Q: Which surface of the target does this nanobody cover?

A: It covers a patch on competence protein ComFB from Deferribacterales, made of helical stretches and an adjoining loop, where hydrophobic side chains lie among charged ones. All structures and binding outcomes here are computed predictions, and none comes from an experiment.

Q: Here is the target: MSKINIYDIDKIKNINEKRVWELLINFYEEHPEFCTCRDCVLDVAAITLNTIPPHYQVSDDISTAIKKISDEEILKVILEAAIRVSKYPHHI

And here is the starting nanobody: QLQLVESGGGLVQAGGSMRLSCAASGSSSPFLEGWHRQAPGKQRELVAAILKGIEGYDDSVKGRFTISRDNTKNTVYLQMNSLKVEDTAVYYCARKEYPNSGQYYWGQGTQVTVSS

The two are predicted to dock like this:
Amino acid sequence: MSKINIYDIDKIKNINEKRVWELLINFYEEHPEFCTCRDCVLDVAAITLNTIPPHYQVSDDISTAIKKISDEEILKVILEAAIRVSKYPHHI
Amino acid sequence: QLQLVESGGGLVQAGGSMRLSCAASGSSSPFLEGWHRQAPGKQRELVAAILKGIEGYDDSVKGRFTISRDNTKNTVYLQMNSLKVEDTAVYYCARKEYPNSGQYYWGQGTQVTVSS
């Protein structure tokens, strides 16, 4: 076995996962006209995370100069994901 | 008492363009504005929306349709380019107002027919 087998892959984190979830909570609080069932909300979250540029880093090394996607850009993706899910509820 | 009136619909050839307008009469403070459409035998679907200045589009119209707002006229537009036969529908504007009561206001609809 390679010596790398003991490394902890859980140290690699997508820094936008918590961000997306917090923006999504606020989105649904303000816009209850979109379906808030578990499957629809998780579909919107998954589509959003798969659409925005991936941003993985080792959790303790956060001093990078990599440009973060703005909250406005994430909200646009959330809105468009919610529109898409409204046409295909429960089956993304 | 808020009223929404759509205009600009009609007959157009495939590949053509059309601009819909949604004029609001009465005092209003919109925070969500959108265009829905309903084709014969189908459910009404949201195709474009403005949420606090952020525009969002359904995949079927992205790149072809543009939603915009003229605050001085209290009017929302839908610019539709590269029209396809499958865009044929009755188009409705809708909005939600501050404070958020949960109530949607709807226009009466305008027919858009795209012929091949």

How do they meet?

A: Numbering runs sequentially along each chain, not by an antibody scheme. In the binder's CDR2, L51 lies against target F27, H31 and L79, and I54 against target L75 and K76. Binder K52 forms a salt bridge with target E30, and binder D58 with target K87. CDR1 and CDR3 meet the target around E30 to E33, while the framework reaches target E80, I83 and K87.

Q: Taking that as the working design, what does E55→W in CDR2 do?

A: The mutant is expected to be a weaker binder. E55 hydrogen-bonds through its backbone to target K76, and with tryptophan the model cannot place the nanobody confidently. A backbone bond needs no particular side chain, so the bulky ring may be the trouble.

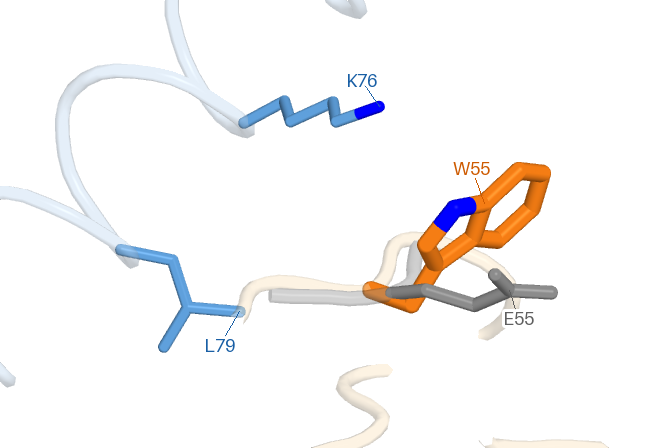
E55→W is shown near target K76 and L79, with the old side chain gray, the new one orange and target residues blue. Only one of the repeated predictions is pictured each time, with dashes for its possible hydrogen bonds; the text follows the consensus of the predictions, so the two can differ.

Q: What about D58→V, further along CDR2?

A: It is computed to be unfavorable. D58 rests against target K87 and forms a salt bridge with it. The mutant has no reliable pose to inspect, but valine cannot pair with a charge, which plausibly accounts for the loss.

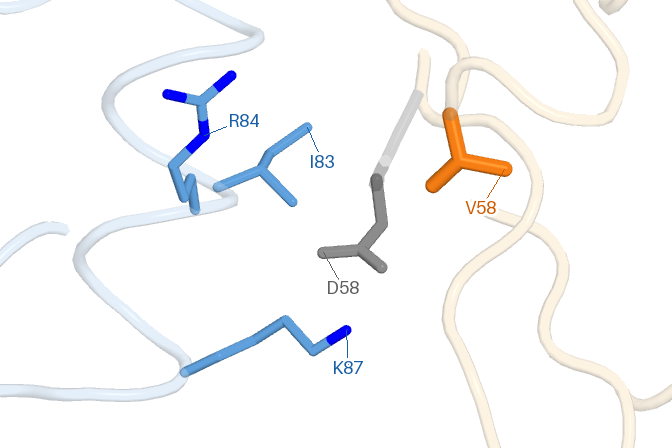
D58→V is shown with target I83, R84 and K87.

Q: And its neighbor, Y57→E?

A: By the model, this mutant is less likely to bind. The backbone of Y57 hydrogen-bonds to target E80, and after the swap the binding arrangement is uncertain. Losing the aromatic ring may matter, and a negative charge near E80 could add to the cost.

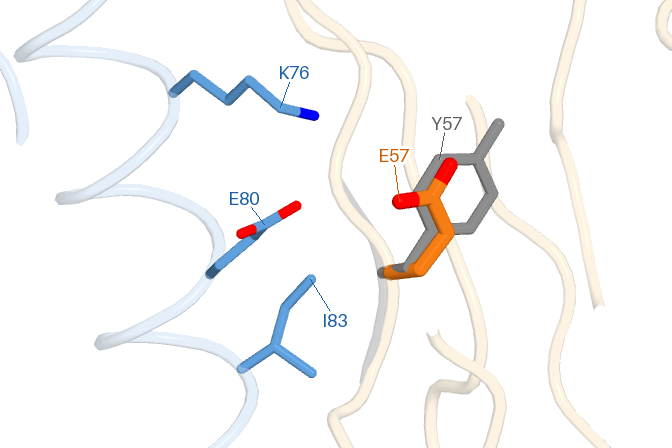
Y57→E appears beside target K76, E80 and I83.

Q: How does I54→Y fare?

A: A weaker binder is expected. I54 in CDR2 nestles against target L75 and K76, whereas the tyrosine mutant finds no convincing placement. The site may suit a compact aliphatic group better than a long ring with a polar tip.

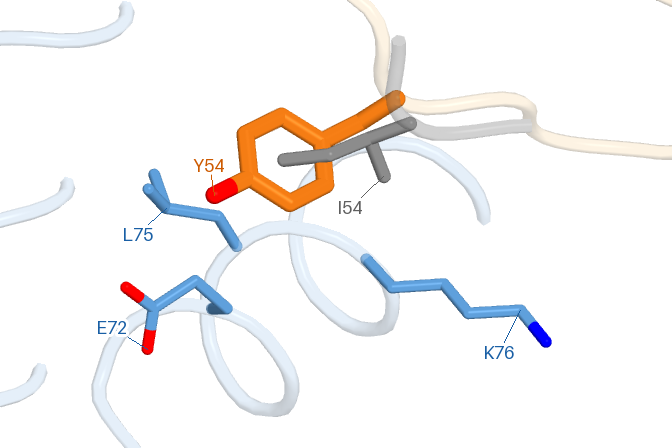
I54→Y is drawn with target E72, L75 and K76.

Q: What happens with G56→A, also in CDR2?

A: The swap is computed to be unfavorable. G56 only grazes target L79, E80 and I83, yet adding a methyl group leaves the pose in doubt. There may be no room for a side chain, or the loop may need a backbone shape that glycine allows.

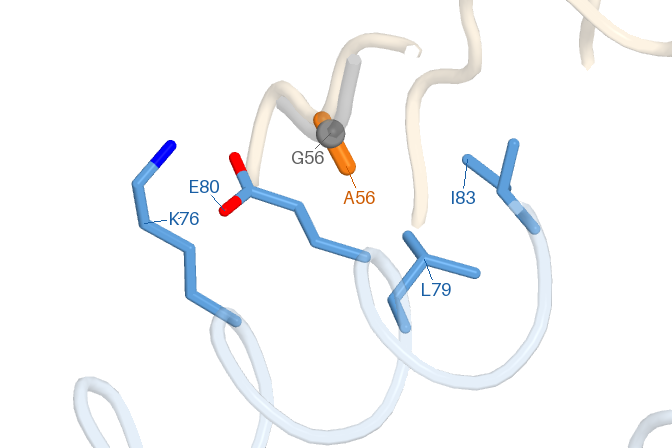
G56→A is shown among target K76, L79, E80 and I83.

Q: Back at binder position 57, what of Y57→N?

A: This mutant is less likely to bind, by the model, so the starting sequence remains the working design. No dependable complex emerges in which to look for the backbone bond to target E80. Asparagine is neutral, which suggests that charge repulsion alone cannot explain this position's sensitivity.

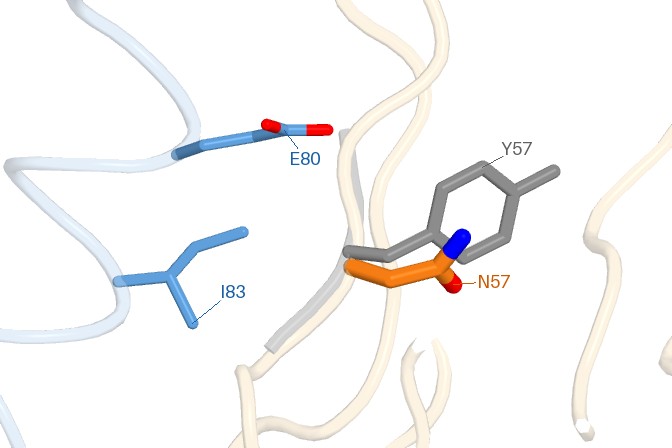
Y57→N appears with target E80 and I83.

Q: Over in CDR3, what does Q103→V do?

A: It is expected to give a stronger binder, and it joins the working design. Neither glutamine nor valine keeps in touch with the target. Elsewhere, binder F31 gains contact with target E30, binder L32 meets target H31, and binder K96 hydrogen-bonds to the backbone of target E30. The effect seems indirect, perhaps through how CDR3 settles.

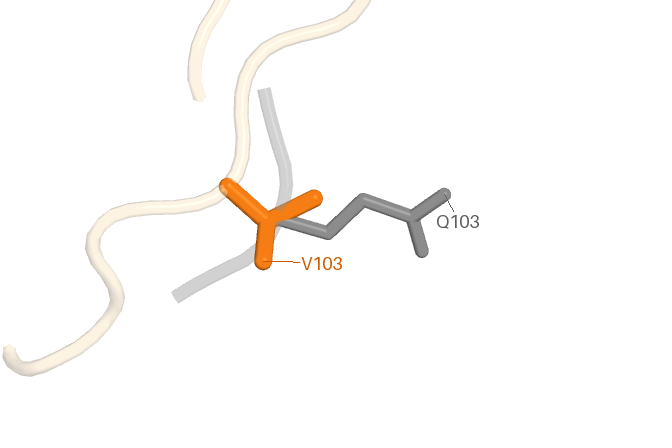
Q103→V is shown with no target residue close enough to draw.

Q: And G102→N beside it?

A: Predicted binding is about the same, so glycine stays. G102 skims target P32 and E33. Asparagine leans on P32 and hydrogen-bonds to the backbone of E33, while binder E45 gains packing against target K87. Added contacts need not bring a net gain.

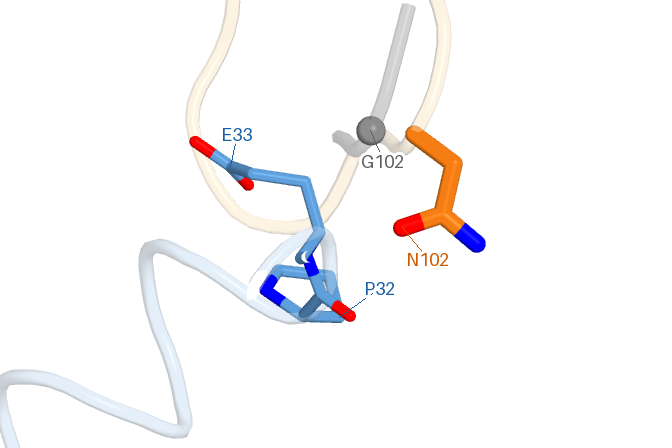
G102→N is drawn next to target P32 and E33.

Q: How does Y57→T compare with the working design?

A: It is computed to be unfavorable. Threonine keeps the backbone hydrogen bond to target E80, so that contact does not explain the drop. With glutamate and asparagine also falling short, the tyrosine ring probably contributes something, perhaps support for CDR2.

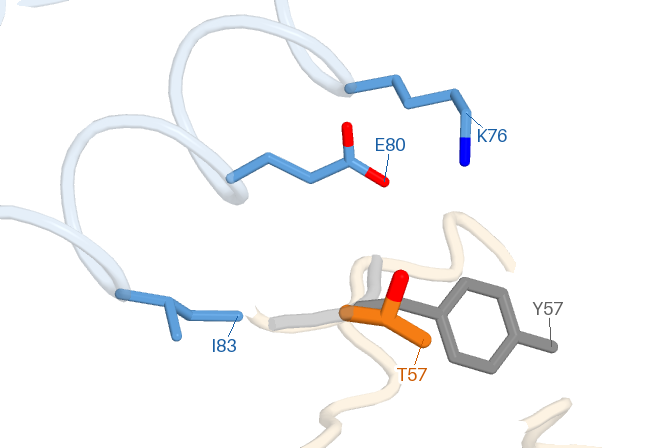
Y57→T is shown near target K76, E80 and I83.

Q: What about K52→W in CDR2?

A: The mutant is expected to be a much weaker binder. K52 forms a salt bridge with target E30, and with tryptophan the model settles on no trustworthy pose. The lost charge pair is a likely cause, though this swap cannot separate it from the added bulk.

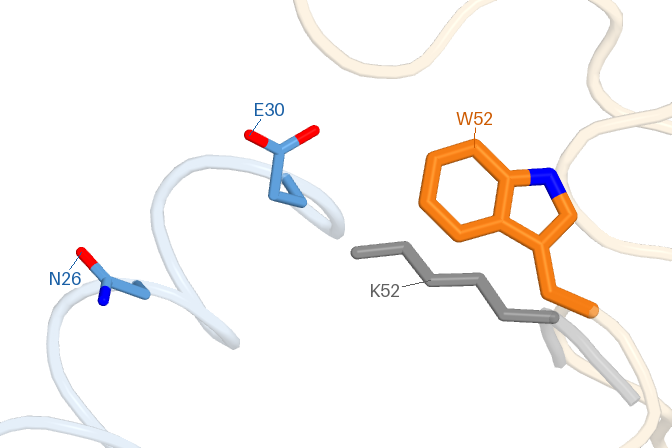
K52→W appears with target N26 and E30.

Q: And G56→R?

A: By the model, it is far less likely to bind. Glycine sits just within reach of target K76, L79, E80 and I83, while the arginine mutant cannot be placed with confidence. Together with the alanine result, this suggests that the binder passes too close to this helix to fit a side chain.

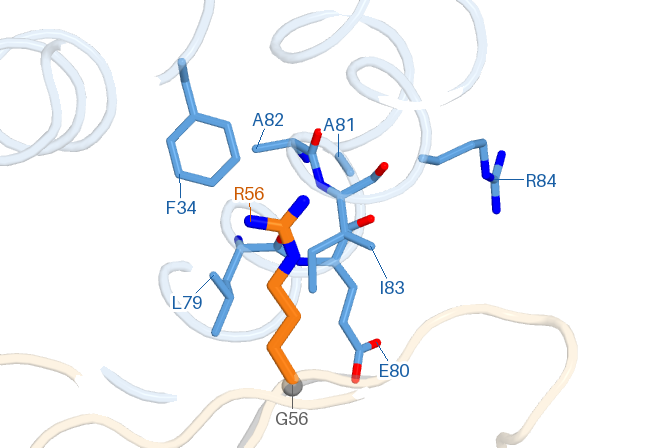
G56→R is laid onto the earlier design's pose, with target residues including F34, L79, E80, I83 and R84.

Q: What does Y104→L do in CDR3?

A: This swap is computed to be favorable and is carried forward. Y104 lies against target E33 and hydrogen-bonds to it, whereas leucine makes no lasting target contact. Binder L46 in the framework gains contact with target F34, and binder D59 loses a salt bridge with target R84. Removing the ring may let the nanobody sit differently, though the contacts alone do not settle it.

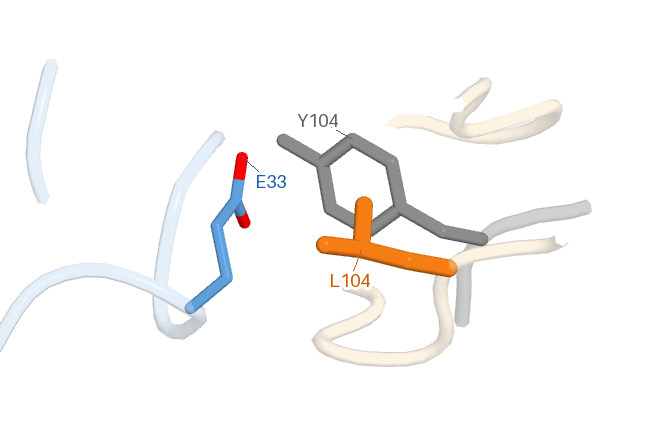
Y104→L is shown beside target E33.

Q: How about L51→M in CDR2?

A: A stronger binder is expected, and methionine enters the working design. Just before the swap, L51 contacts target F27 and H31. Methionine keeps those and also reaches target L79, as leucine did in the starting complex. Its flexible chain plausibly suits this largely hydrophobic spot.

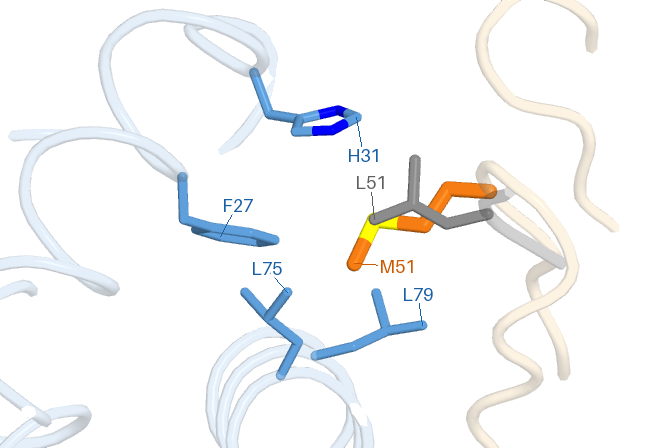
L51→M is drawn among target F27, H31, L75 and L79.

Q: What comes of S101→I in CDR3?

A: The mutant is about as likely to bind, by the model, and is not kept. Either side chain only brushes target E30, P32 and E33. Binder P99 gains contact with target E30, to no evident benefit.

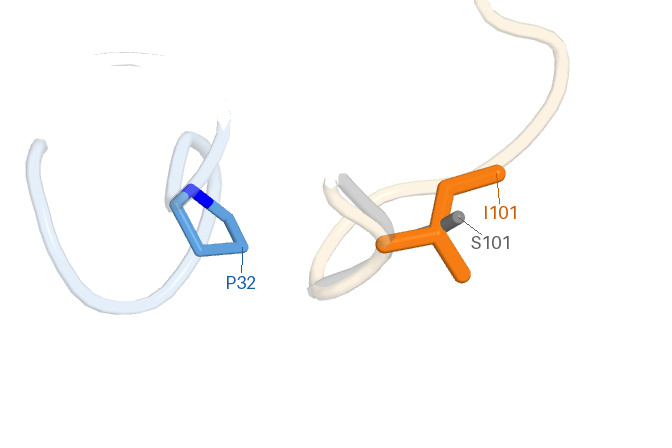
S101→I appears near target P32.

Q: And L32→F in CDR1?

A: It is computed to be neutral, so leucine stays. L32 touches target H31, and phenylalanine extends to target F34 as well. Binder P99 gains contact with target E30, but binder N100 loses its hydrogen bond to the backbone of target E29. These changes may offset each other.

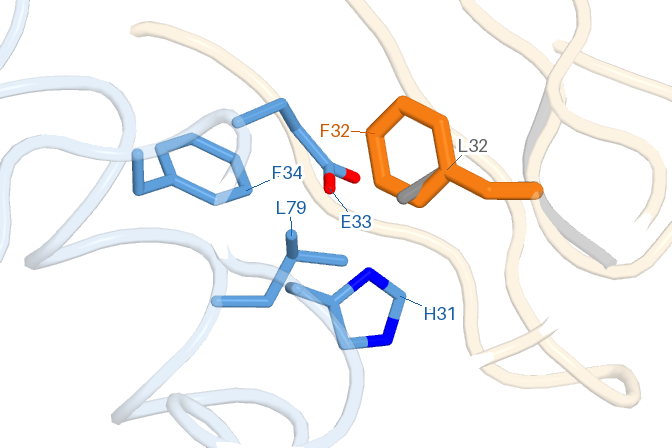
L32→F is shown with target H31, E33, F34 and L79.

Q: What does M51→I do?

A: Expected binding hardly moves, and the working design keeps methionine. Isoleucine gives up target F27 but retains H31 and L79. That fits the idea that reaching L79 matters more here than touching F27.

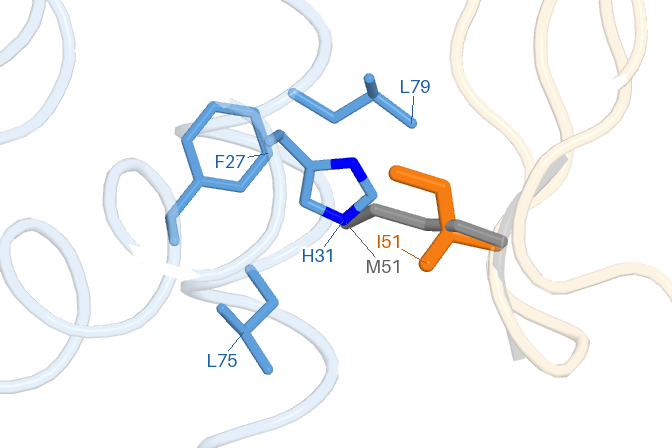
M51→I is drawn with target F27, H31, L75 and L79.

Q: How does I54→Q turn out?

A: It is expected to be a far weaker binder. I54 now fits against target E72, L75 and K76, while glutamine makes only glancing contact with E72, K76 and L79. Binder D59 regains its salt bridge with target R84 and binder P99 meets target E30, but these apparently cannot replace the hydrophobic packing.

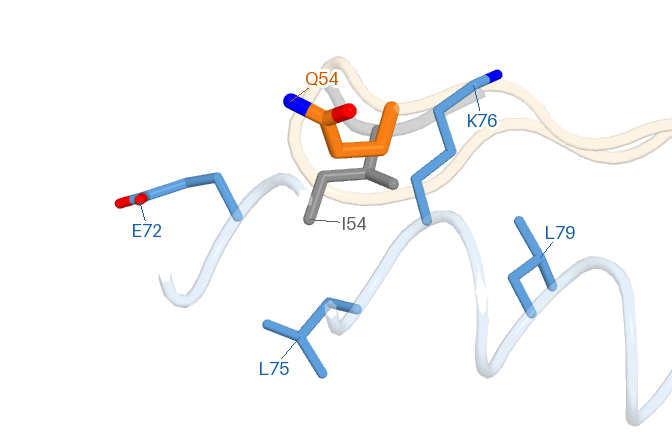
I54→Q appears among target E72, L75, K76 and L79.

Q: And E55→A?

A: The computed result is essentially unchanged, so glutamate stays. Alanine preserves the backbone hydrogen bond to target K76, and binder D59 picks up the salt bridge with target R84. The glutamate side chain seems dispensable, which points to bulk as the earlier problem with tryptophan.

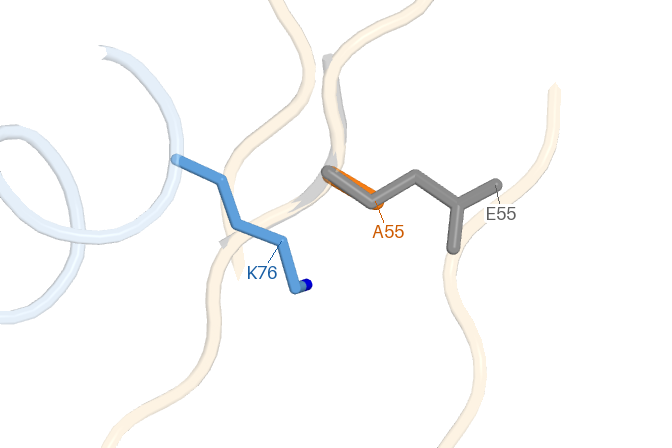
E55→A is shown next to target K76.

Q: Which design comes out best overall?

A: The one carrying L51→M/Q103→V/Y104→L. It is expected to be a much stronger binder than the start, with moderate confidence in its predicted interface. Its sequence is: QLQLVESGGGLVQAGGSMRLSCAASGSSSPFLEGWHRQAPGKQRELVAAIMKGIEGYDDSVKGRFTISRDNTKNTVYLQMNSLKVEDTAVYYCARKEYPNSGVLYWGQGTQVTVSS

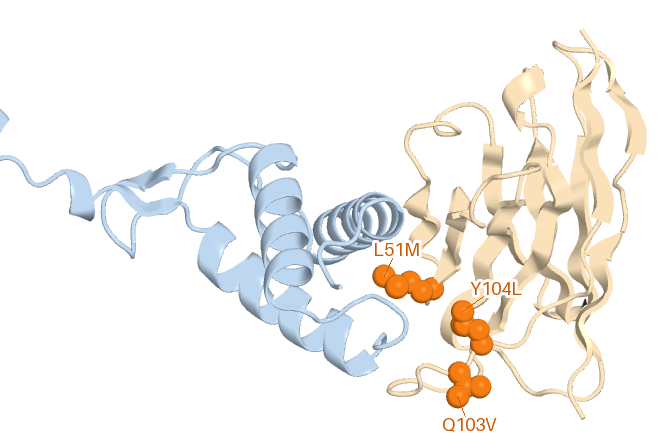
The whole final complex is shown with the target pale blue, the binder pale orange and the side chains that differ from the start as orange spheres.

Q: So what does this target want from a binder?

A: The predictions favor a closely fitted CDR2. That means methionine or isoleucine at binder position 51 reaching target L79, isoleucine at 54 against target L75 and K76, glycine at 56 and tyrosine at 57. They also favor complementary charges, with binder K52 facing target E30 and binder D58 facing target K87. Binder E45, L46, K62, K96 and N100 contact the target too, though no swap tests them.

In CDR3, the predictions prefer valine at 103 and leucine at 104, apparently for indirect reasons, and they tolerate the swaps tried at 101, 102 and CDR1 position 32. They argue against adding a side chain at 56, putting tyrosine or glutamine at 54, trading Y57 for a smaller polar residue, placing tryptophan at 55, or replacing the charges at 52 and 58 with hydrophobic groups.